# Nanobody variants against a DUF493 domain-containing protein

The starting design was a 125-residue nanobody (VHH) modelled across helices and strands of its target, a DUF493 domain-containing protein from the Bacteroidota/Chlorobiota group. Structures and binding effects alike were computed, not measured. Residues are numbered sequentially along each chain, without an antibody scheme.

Target sequence: MNNIKSFKNTLDQEYNFPCEYSFKFIVKNDFKEDVISLLPKAKKNIKISKKGKYVSITLSSIMKNADEIVYIYDEAAKINSIISL

Starting design: EVQLLESGGGEVQPGGSLRLSCAASGFILVLNSMSWYRQAPGKQREWVSTINPIGRTYYAESVKGRFTISRDNAKNTLYLQMSSLRAEDTAVYYCAKIKDDVEFEVEDVSGLYYWGQGTLVTVKP

The two are predicted to dock like this:
């Protein structure tokens, strides 16, 4: 089973879509806006590290199905400076 | 309770191979980004590799082409296949999962993750 199919199957087992899903990212501060642009209308919780080097971004939105979540992770993967997705 | 248990470390000659494992409990591994870090004596803990939920993989430049991160959903286990090992790869290797409720009080990465106890990899000179 490939990674995307395994991830979607697990999402379908653990969640009742549509439902709220929270994406958590840690990036260097310079990439904050790139991450926010993944879901511009999402609820955002943004925390900046003590010295300003890293940003923790939580984006929360209602997701219709597992495919929407996969799409966001696939787009996030294009951001070259993500420390944790 | 989140728990991570690393294993598979040991002594190896230069150019050798090892496979590290990280058995996870208390969460569903495939739904989380998972990382490997390492710490050489007297040095800061250093990022090695990450796999995200959809299976995309990322590597530090120093290990690209030599290390492969992977996971097994049925076993809830993360792996690091290491090959072409060098003396500078000697370190304690840690499996890491980002905390669900992260607070950024320190620039130290240790506060961002749940960590395992580590497994020692020694590459003999």
């Amino acid at each position: 089973m490939n990674n995307i199919k395994s991830f979607k199957n697990t999402l379908d087992q653990e969640y009742n879509f549509p439902c709220e899903y929270s994406f958590k990212f840690i990036v260097k501060n310079d990439f904050k806006e790139d991450v926010i642009s993944l879901l511009p209308k999402a609820k955002k919780n943004i925390k900046i590290s003590k010295k300003g080097k890293y940003v923790s971004i939580t984006l929360s939105s209602i997701m219709k199905n597992a495919d929407e979540i996969v799409y966001i992770y696939d787009e996030a993967a294009k951001i070259n400076s993500i420390i944790s997705l | 309770e989140v728990q991570l248990l690393e294993s598979g470390g040991g002594e190896v000659q230069p150019g050798g191979s090892l496979r590290l494992s990280c058995a996870a409990s208390g969460f569903i591994l495939v739904l989380n980004s998972m990382s490997w870090y390492r710490q050489a004596p007297g040095k800061q803990r250093e990022w090695v590799s990450t796999i995200n939920p959809i299976g995309r993989t990322y590597y530090a430049e120093s290990v690209k082409g030599r290390f492969t991160i992977s996971r097994d959903n049925a076993k809830n286990t993360l792996y690091l296949q290491m090959s072409s090992l060098r003396a500078e790869d000697t370190a304690v290797y840690y499996c890491a999962k980002i905390k669900d409720d992260v607070e950024f009080e320190v620039e130290d990465v240790s506060g961002l993750y749940y960590w395992g106890q580590g497994t020692l990899v020694t590459v003999k000179p």

The binder's CDR1 and CDR2 loops covered the helices. Its Leu31, Pro53 and Ile54 gathered around target Phe7, and its Arg56 formed a salt bridge with target Asp74. CDR3 lay across the strands, where binder Ile98, Phe104 and Leu112 met target Ile26, and the backbone of binder Asp100 hydrogen-bonded to target Lys24.

## Asn52→Tyr + Phe104→Ile

This pair of substitutions weakened the modelled interaction relative to the starting design. In CDR2, Tyr52 gained a hydrogen bond to the backbone of target Ser84. In CDR3, however, the smaller Ile104 kept only target Ser49 and Ser56 from the broad patch that phenylalanine had covered, and binder Asp100 lost its bond to target Lys24. Either substitution could have been responsible.

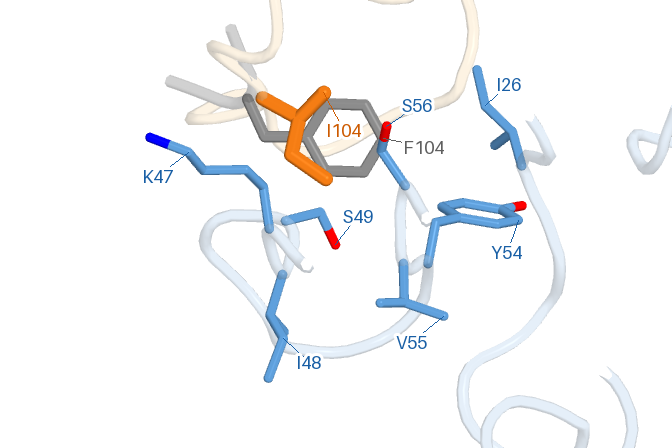
Phe104→Ile near target Ile26, Ser49 and Ser56, with the old side chain gray, the new one orange and target residues blue. The close-ups each come from a single predicted structure, whose polar contacts are dashed; a bond that most other predictions lack is treated as absent in the text.

## Leu31→Phe + Ile54→Gln

Computed binding went down with these two substitutions. Binder Phe31 extended to target Glu14 and Tyr15, while Gln54 hydrogen-bonded to target Asp74 and the Val70 backbone. The bond from binder Asp100 to target Lys24 was again lost. Burying a polar amide beside target Phe7 may have cost more than the new bonds returned, although the substitutions were not separated.

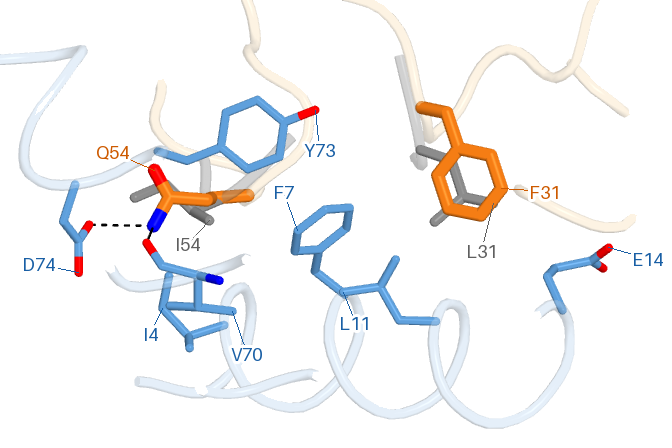
Leu31→Phe + Ile54→Gln among target Phe7, Leu11, Val70 and Asp74.

## Phe104→Tyr

Tyrosine at CDR3 position 104 was predicted to boost binding, and this variant became the running best. The contacts did not explain the gain. Tyr104 gave up phenylalanine's broad contact with the strands and only grazed target Lys47 and Ser56. Elsewhere, binder Leu31 reached target Glu14, and binder Ser33 lost its hydrogen bond to the backbone of target Leu85.

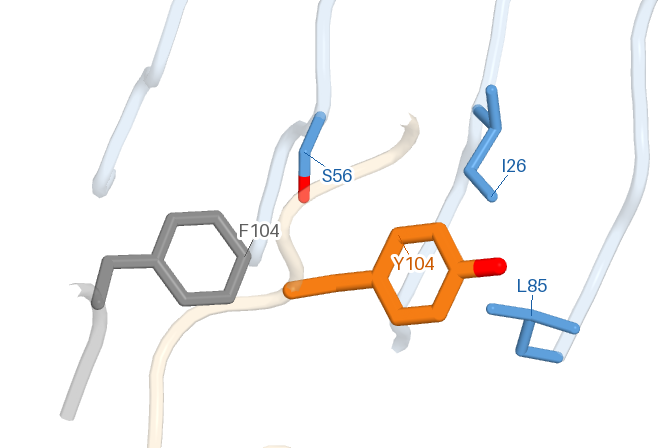
Phe104→Tyr with target Ile26, Ser56 and Leu85, the old binder superimposed on the new pose.

## Glu105→Trp

With tryptophan at CDR3 position 105, computed binding stayed about level, and the substitution was not kept. Glutamate had brushed target Lys47, whereas the indole lay against Lys47, Ile48 and Ser49. Covering more surface here brought no evident advantage.

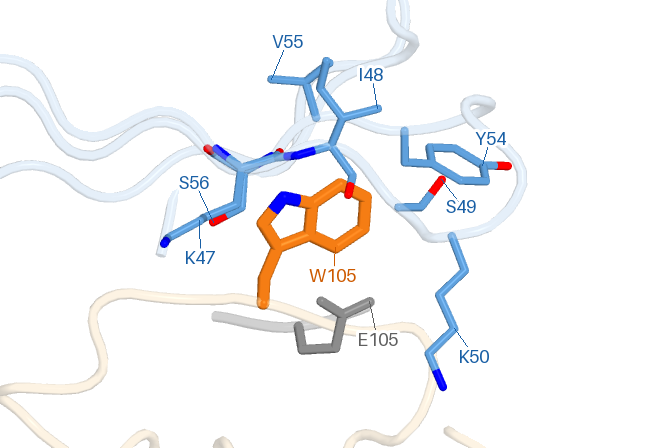
Glu105→Trp beside target Lys47, Ile48 and Ser49.

## Glu103→Asp

Shortening this CDR3 acid left the modelled interaction essentially unchanged, so the running best stood. In that design Glu103 hydrogen-bonded to target Asn45, while Asp103 made only marginal contact with target Ser49. The bond therefore seemed to contribute little.

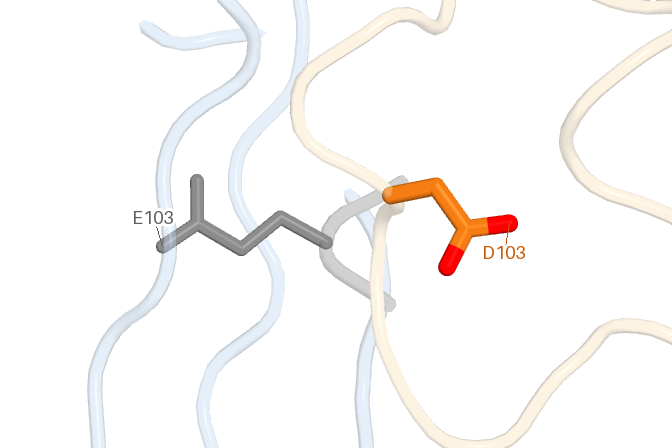
Glu103→Asp, with the old binder superimposed on the new pose and no target residue close enough to draw.

## Val102→Tyr

The Tyr102 variant was less likely to bind, by the model, than the running best. Both valine and tyrosine at this CDR3 position only skimmed target Lys24, so the contacts offered no explanation.

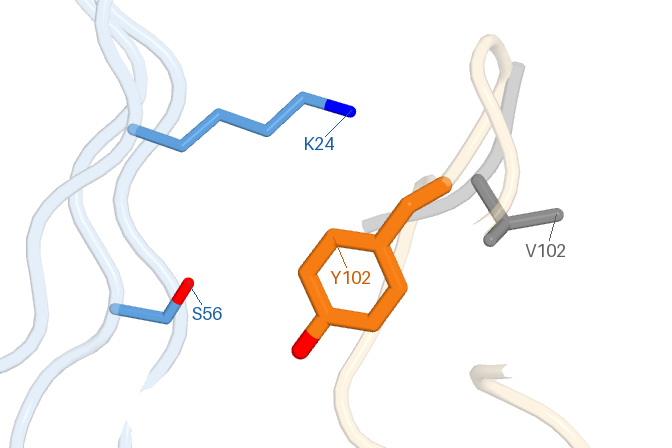
Val102→Tyr with target Lys24 and Ser56.

## Tyr58→Leu + Tyr104→Trp

Together these substitutions were predicted to diminish binding. In CDR2, Tyr58 had rested against target Ile83 and hydrogen-bonded to the Ser84 backbone, but leucine made no lasting contact. In CDR3, Trp104 settled against target Ser56. Losing the polar reach of position 58 may have outweighed that contact and new hydrogen bonds from binder Ser33 and Val102, though tryptophan could also have contributed.

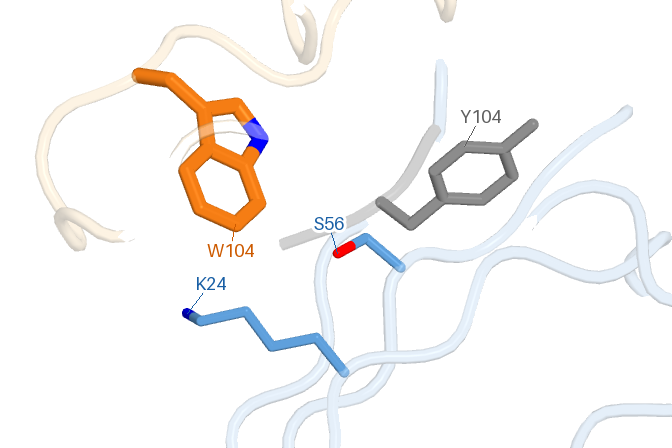
Tyr104→Trp with target Lys24 and Ser56, the old binder superimposed on the new pose.

## Tyr104→Glu + Glu105→Asp

The modelled interaction got weaker with this acidic pair in CDR3. Like the residues they replaced, both stayed peripheral, Glu104 near target Lys47 and Asp105 near target Lys50. Neither formed a salt bridge, suggesting that nearby lysines were not enough to reward extra negative charge.

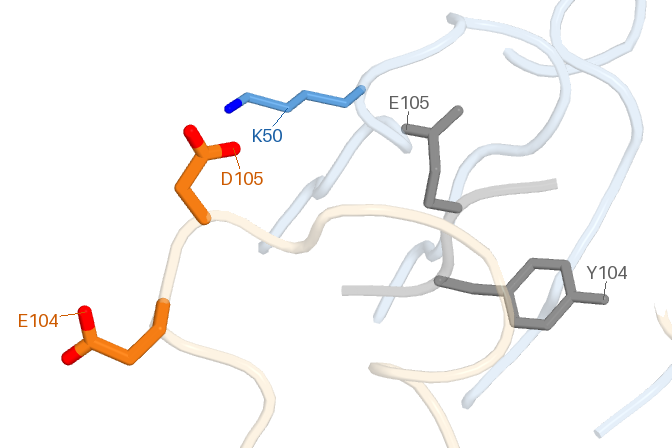
Tyr104→Glu + Glu105→Asp with target Lys50, the old binder superimposed on the new pose.

## Gly55→Asn

Replacing this CDR2 glycine with asparagine sent computed binding sharply down. Asn55 turned a faint contact with target Asn3 into a hydrogen bond, and other contacts appeared elsewhere, although binder Leu31 lost target Glu14. These changes did not account for so large a drop. The turn may need a backbone conformation that glycine adopts most easily.

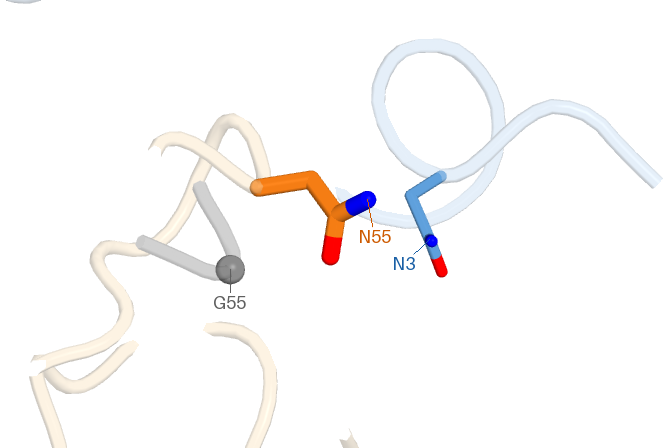
Gly55→Asn next to target Asn3.

## Lys99→Leu + Leu112→Phe

These CDR3 substitutions strengthened the modelled interaction and were carried forward with Tyr104. Neither old residue had held a stable target contact in the previous running best. Phe112 now spread over target Ile26, Lys47, Ser49, Tyr54, Val55 and Ser56, much of the patch once covered by binder Phe104, while Leu99 only brushed target Lys24. Binder residues 105 to 107 also engaged the target loop from Ser49 to Lys51. An aromatic ring plausibly suited this strand surface, but neither substitution was tested alone.

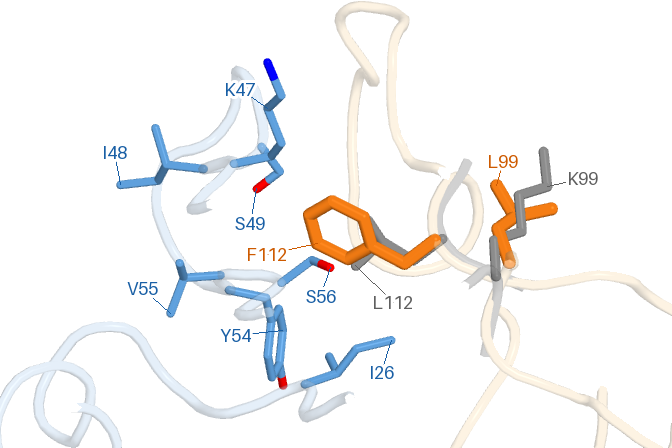
Lys99→Leu + Leu112→Phe with target Ile26, Lys47, Tyr54 and Ser56, the old binder superimposed on the new pose.

## Tyr113→Ile

Isoleucine at CDR3 position 113 made no appreciable difference to predicted binding and was not retained. Tyrosine had leaned on target Ile26 and hydrogen-bonded to Ser84, whereas isoleucine kept only a light touch on Ile26. The tyrosine's contacts thus appeared dispensable.

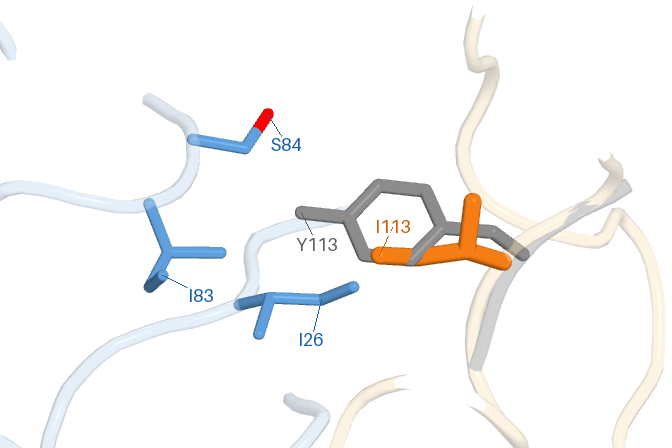
Tyr113→Ile near target Ile26, Ile83 and Ser84.

## Leu31→Met + Tyr113→Lys

By the model, this double variant was far less likely to bind. In CDR1, Met31 exchanged target Glu14 for Tyr15, and in CDR3, Lys113 lost the tyrosine's hold on the strands. The pose shifted: binder Asn52 and Tyr58 gained bonds to the backbone of target Ser84, but binder Pro53 left target Tyr73, and binder Ile54 left target Val70 and Asp74. The loosened grip on that helix may explain the drop, whichever substitution caused it.

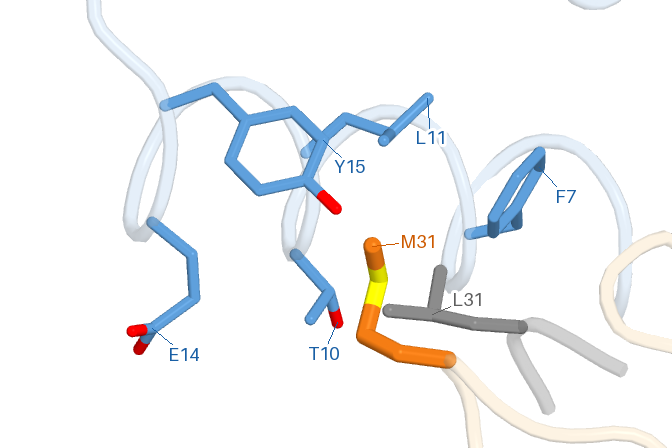
Leu31→Met among target Phe7, Leu11, Glu14 and Tyr15.

## Asn52→Tyr

On its own, this CDR2 substitution made the modelled interaction much weaker. Asparagine had sat lightly by target Tyr73 and Leu85, while tyrosine grazed Ile82. Binder Tyr58 gained a bond to the backbone of target Ala77, but binder Leu31 and Asp100 lost their links to target Glu14 and Lys24, respectively. The Asp100 bond vanished in both Tyr52 variants, suggesting that the bulky ring disturbed how the binder was seated.

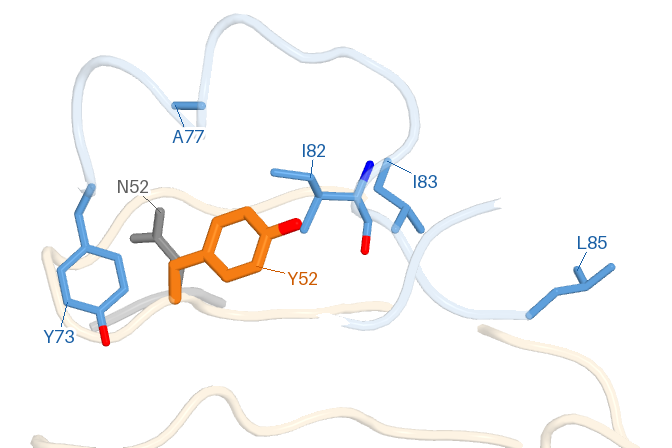
Asn52→Tyr with target Tyr73, Ile82 and Leu85.

## Leu31→Glu

Glutamate at CDR1 position 31 was predicted to diminish binding greatly. It retained target Thr10 and Leu11 but lost Phe7 and Glu14. A carboxylate was probably costly to bury in this largely hydrophobic patch, and target Glu14 may have repelled it.

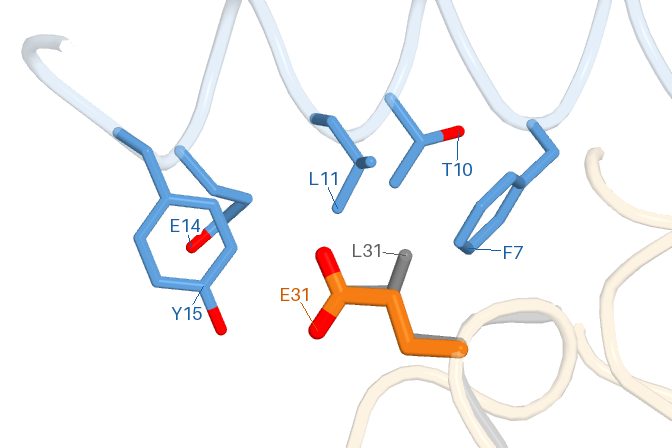
Leu31→Glu facing target Phe7, Thr10, Leu11 and Glu14.

## Ser33→Glu

Computed binding held roughly steady with glutamate at CDR1 position 33, and the running best was unchanged. Serine had contacted target Leu85, whereas glutamate only skirted Ile82. This site apparently tolerated an acid far more readily than position 31.

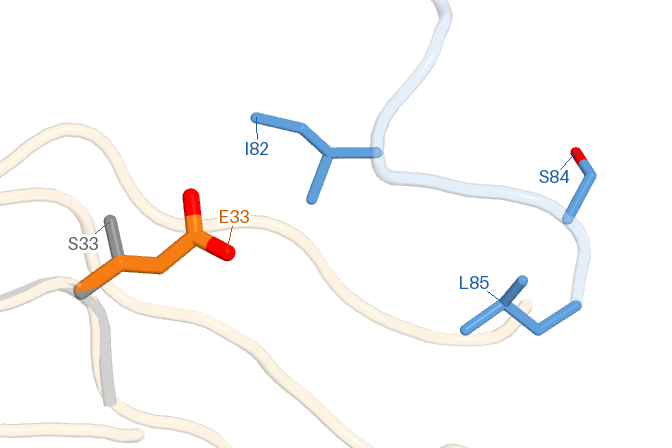
Ser33→Glu near target Ile82, Ser84 and Leu85.

## Tyr58→Lys

With lysine at CDR2 position 58, computed binding went up, giving a new running best. Tyrosine had by then kept only slight contact with target Ala77. Lysine lay along target Ala77 and Leu85 and hydrogen-bonded to the backbones of Ala77 and Ile79. Its flexible chain probably delivered the ammonium group to carbonyls exposed at the end of the helix.

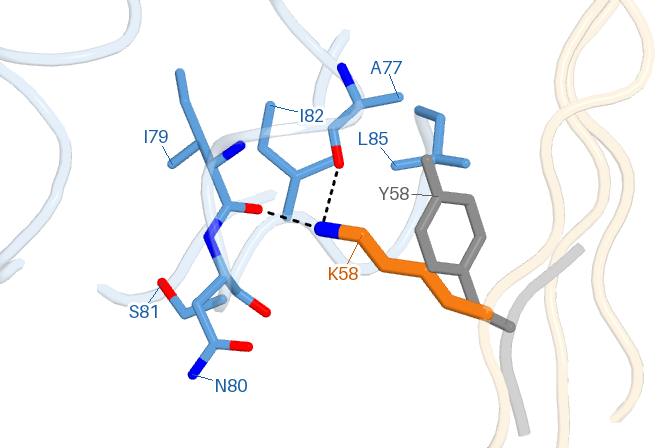
Tyr58→Lys beside target Ala77, Ile79 and Leu85.

## The final design and what the target favors

The best design overall carried Tyr58→Lys + Lys99→Leu + Phe104→Tyr + Leu112→Phe. Its modelled interaction was far stronger than that of the starting design, and its interface was predicted with confidence.

Final design: EVQLLESGGGEVQPGGSLRLSCAASGFILVLNSMSWYRQAPGKQREWVSTINPIGRTKYAESVKGRFTISRDNAKNTLYLQMSSLRAEDTAVYYCAKILDDVEYEVEDVSGFYYWGQGTLVTVKP

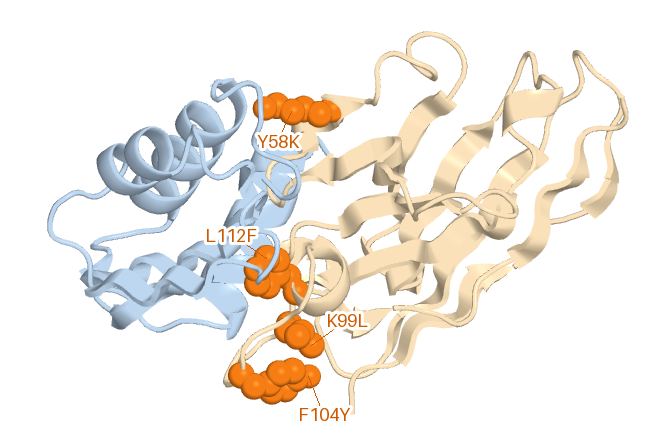
The whole final complex, with the target pale blue, the binder pale orange and side chains that differ from the start as orange spheres.

Against the target's helices, the predictions favored hydrophobic binder residues around target Phe7, namely Leu31, Pro53 and Ile54. Beside them, binder Arg56 paired with target Asp74, and lysine was preferred at binder position 58 to reach the target backbone. Against the strands, the favored arrangement placed binder Ile98 and an aromatic Phe112, introduced with Leu99, on target Ile26. The CDR3 backbone bonded to target Lys24, Lys50 and Lys51. Tyrosine was preferred to phenylalanine at binder position 104, for reasons the contacts left unclear.

The predictions argued most strongly against glutamate at binder position 31, tyrosine at 52, asparagine in place of Gly55, and the Met31 and Lys113 combination. Tyrosine at 102 and the Glu104 and Asp105 pair were also disfavored, whereas single substitutions at 33, 103, 105 and 113 were tolerated without benefit. Added contacts or hydrogen bonds alone were a poor guide to predicted binding.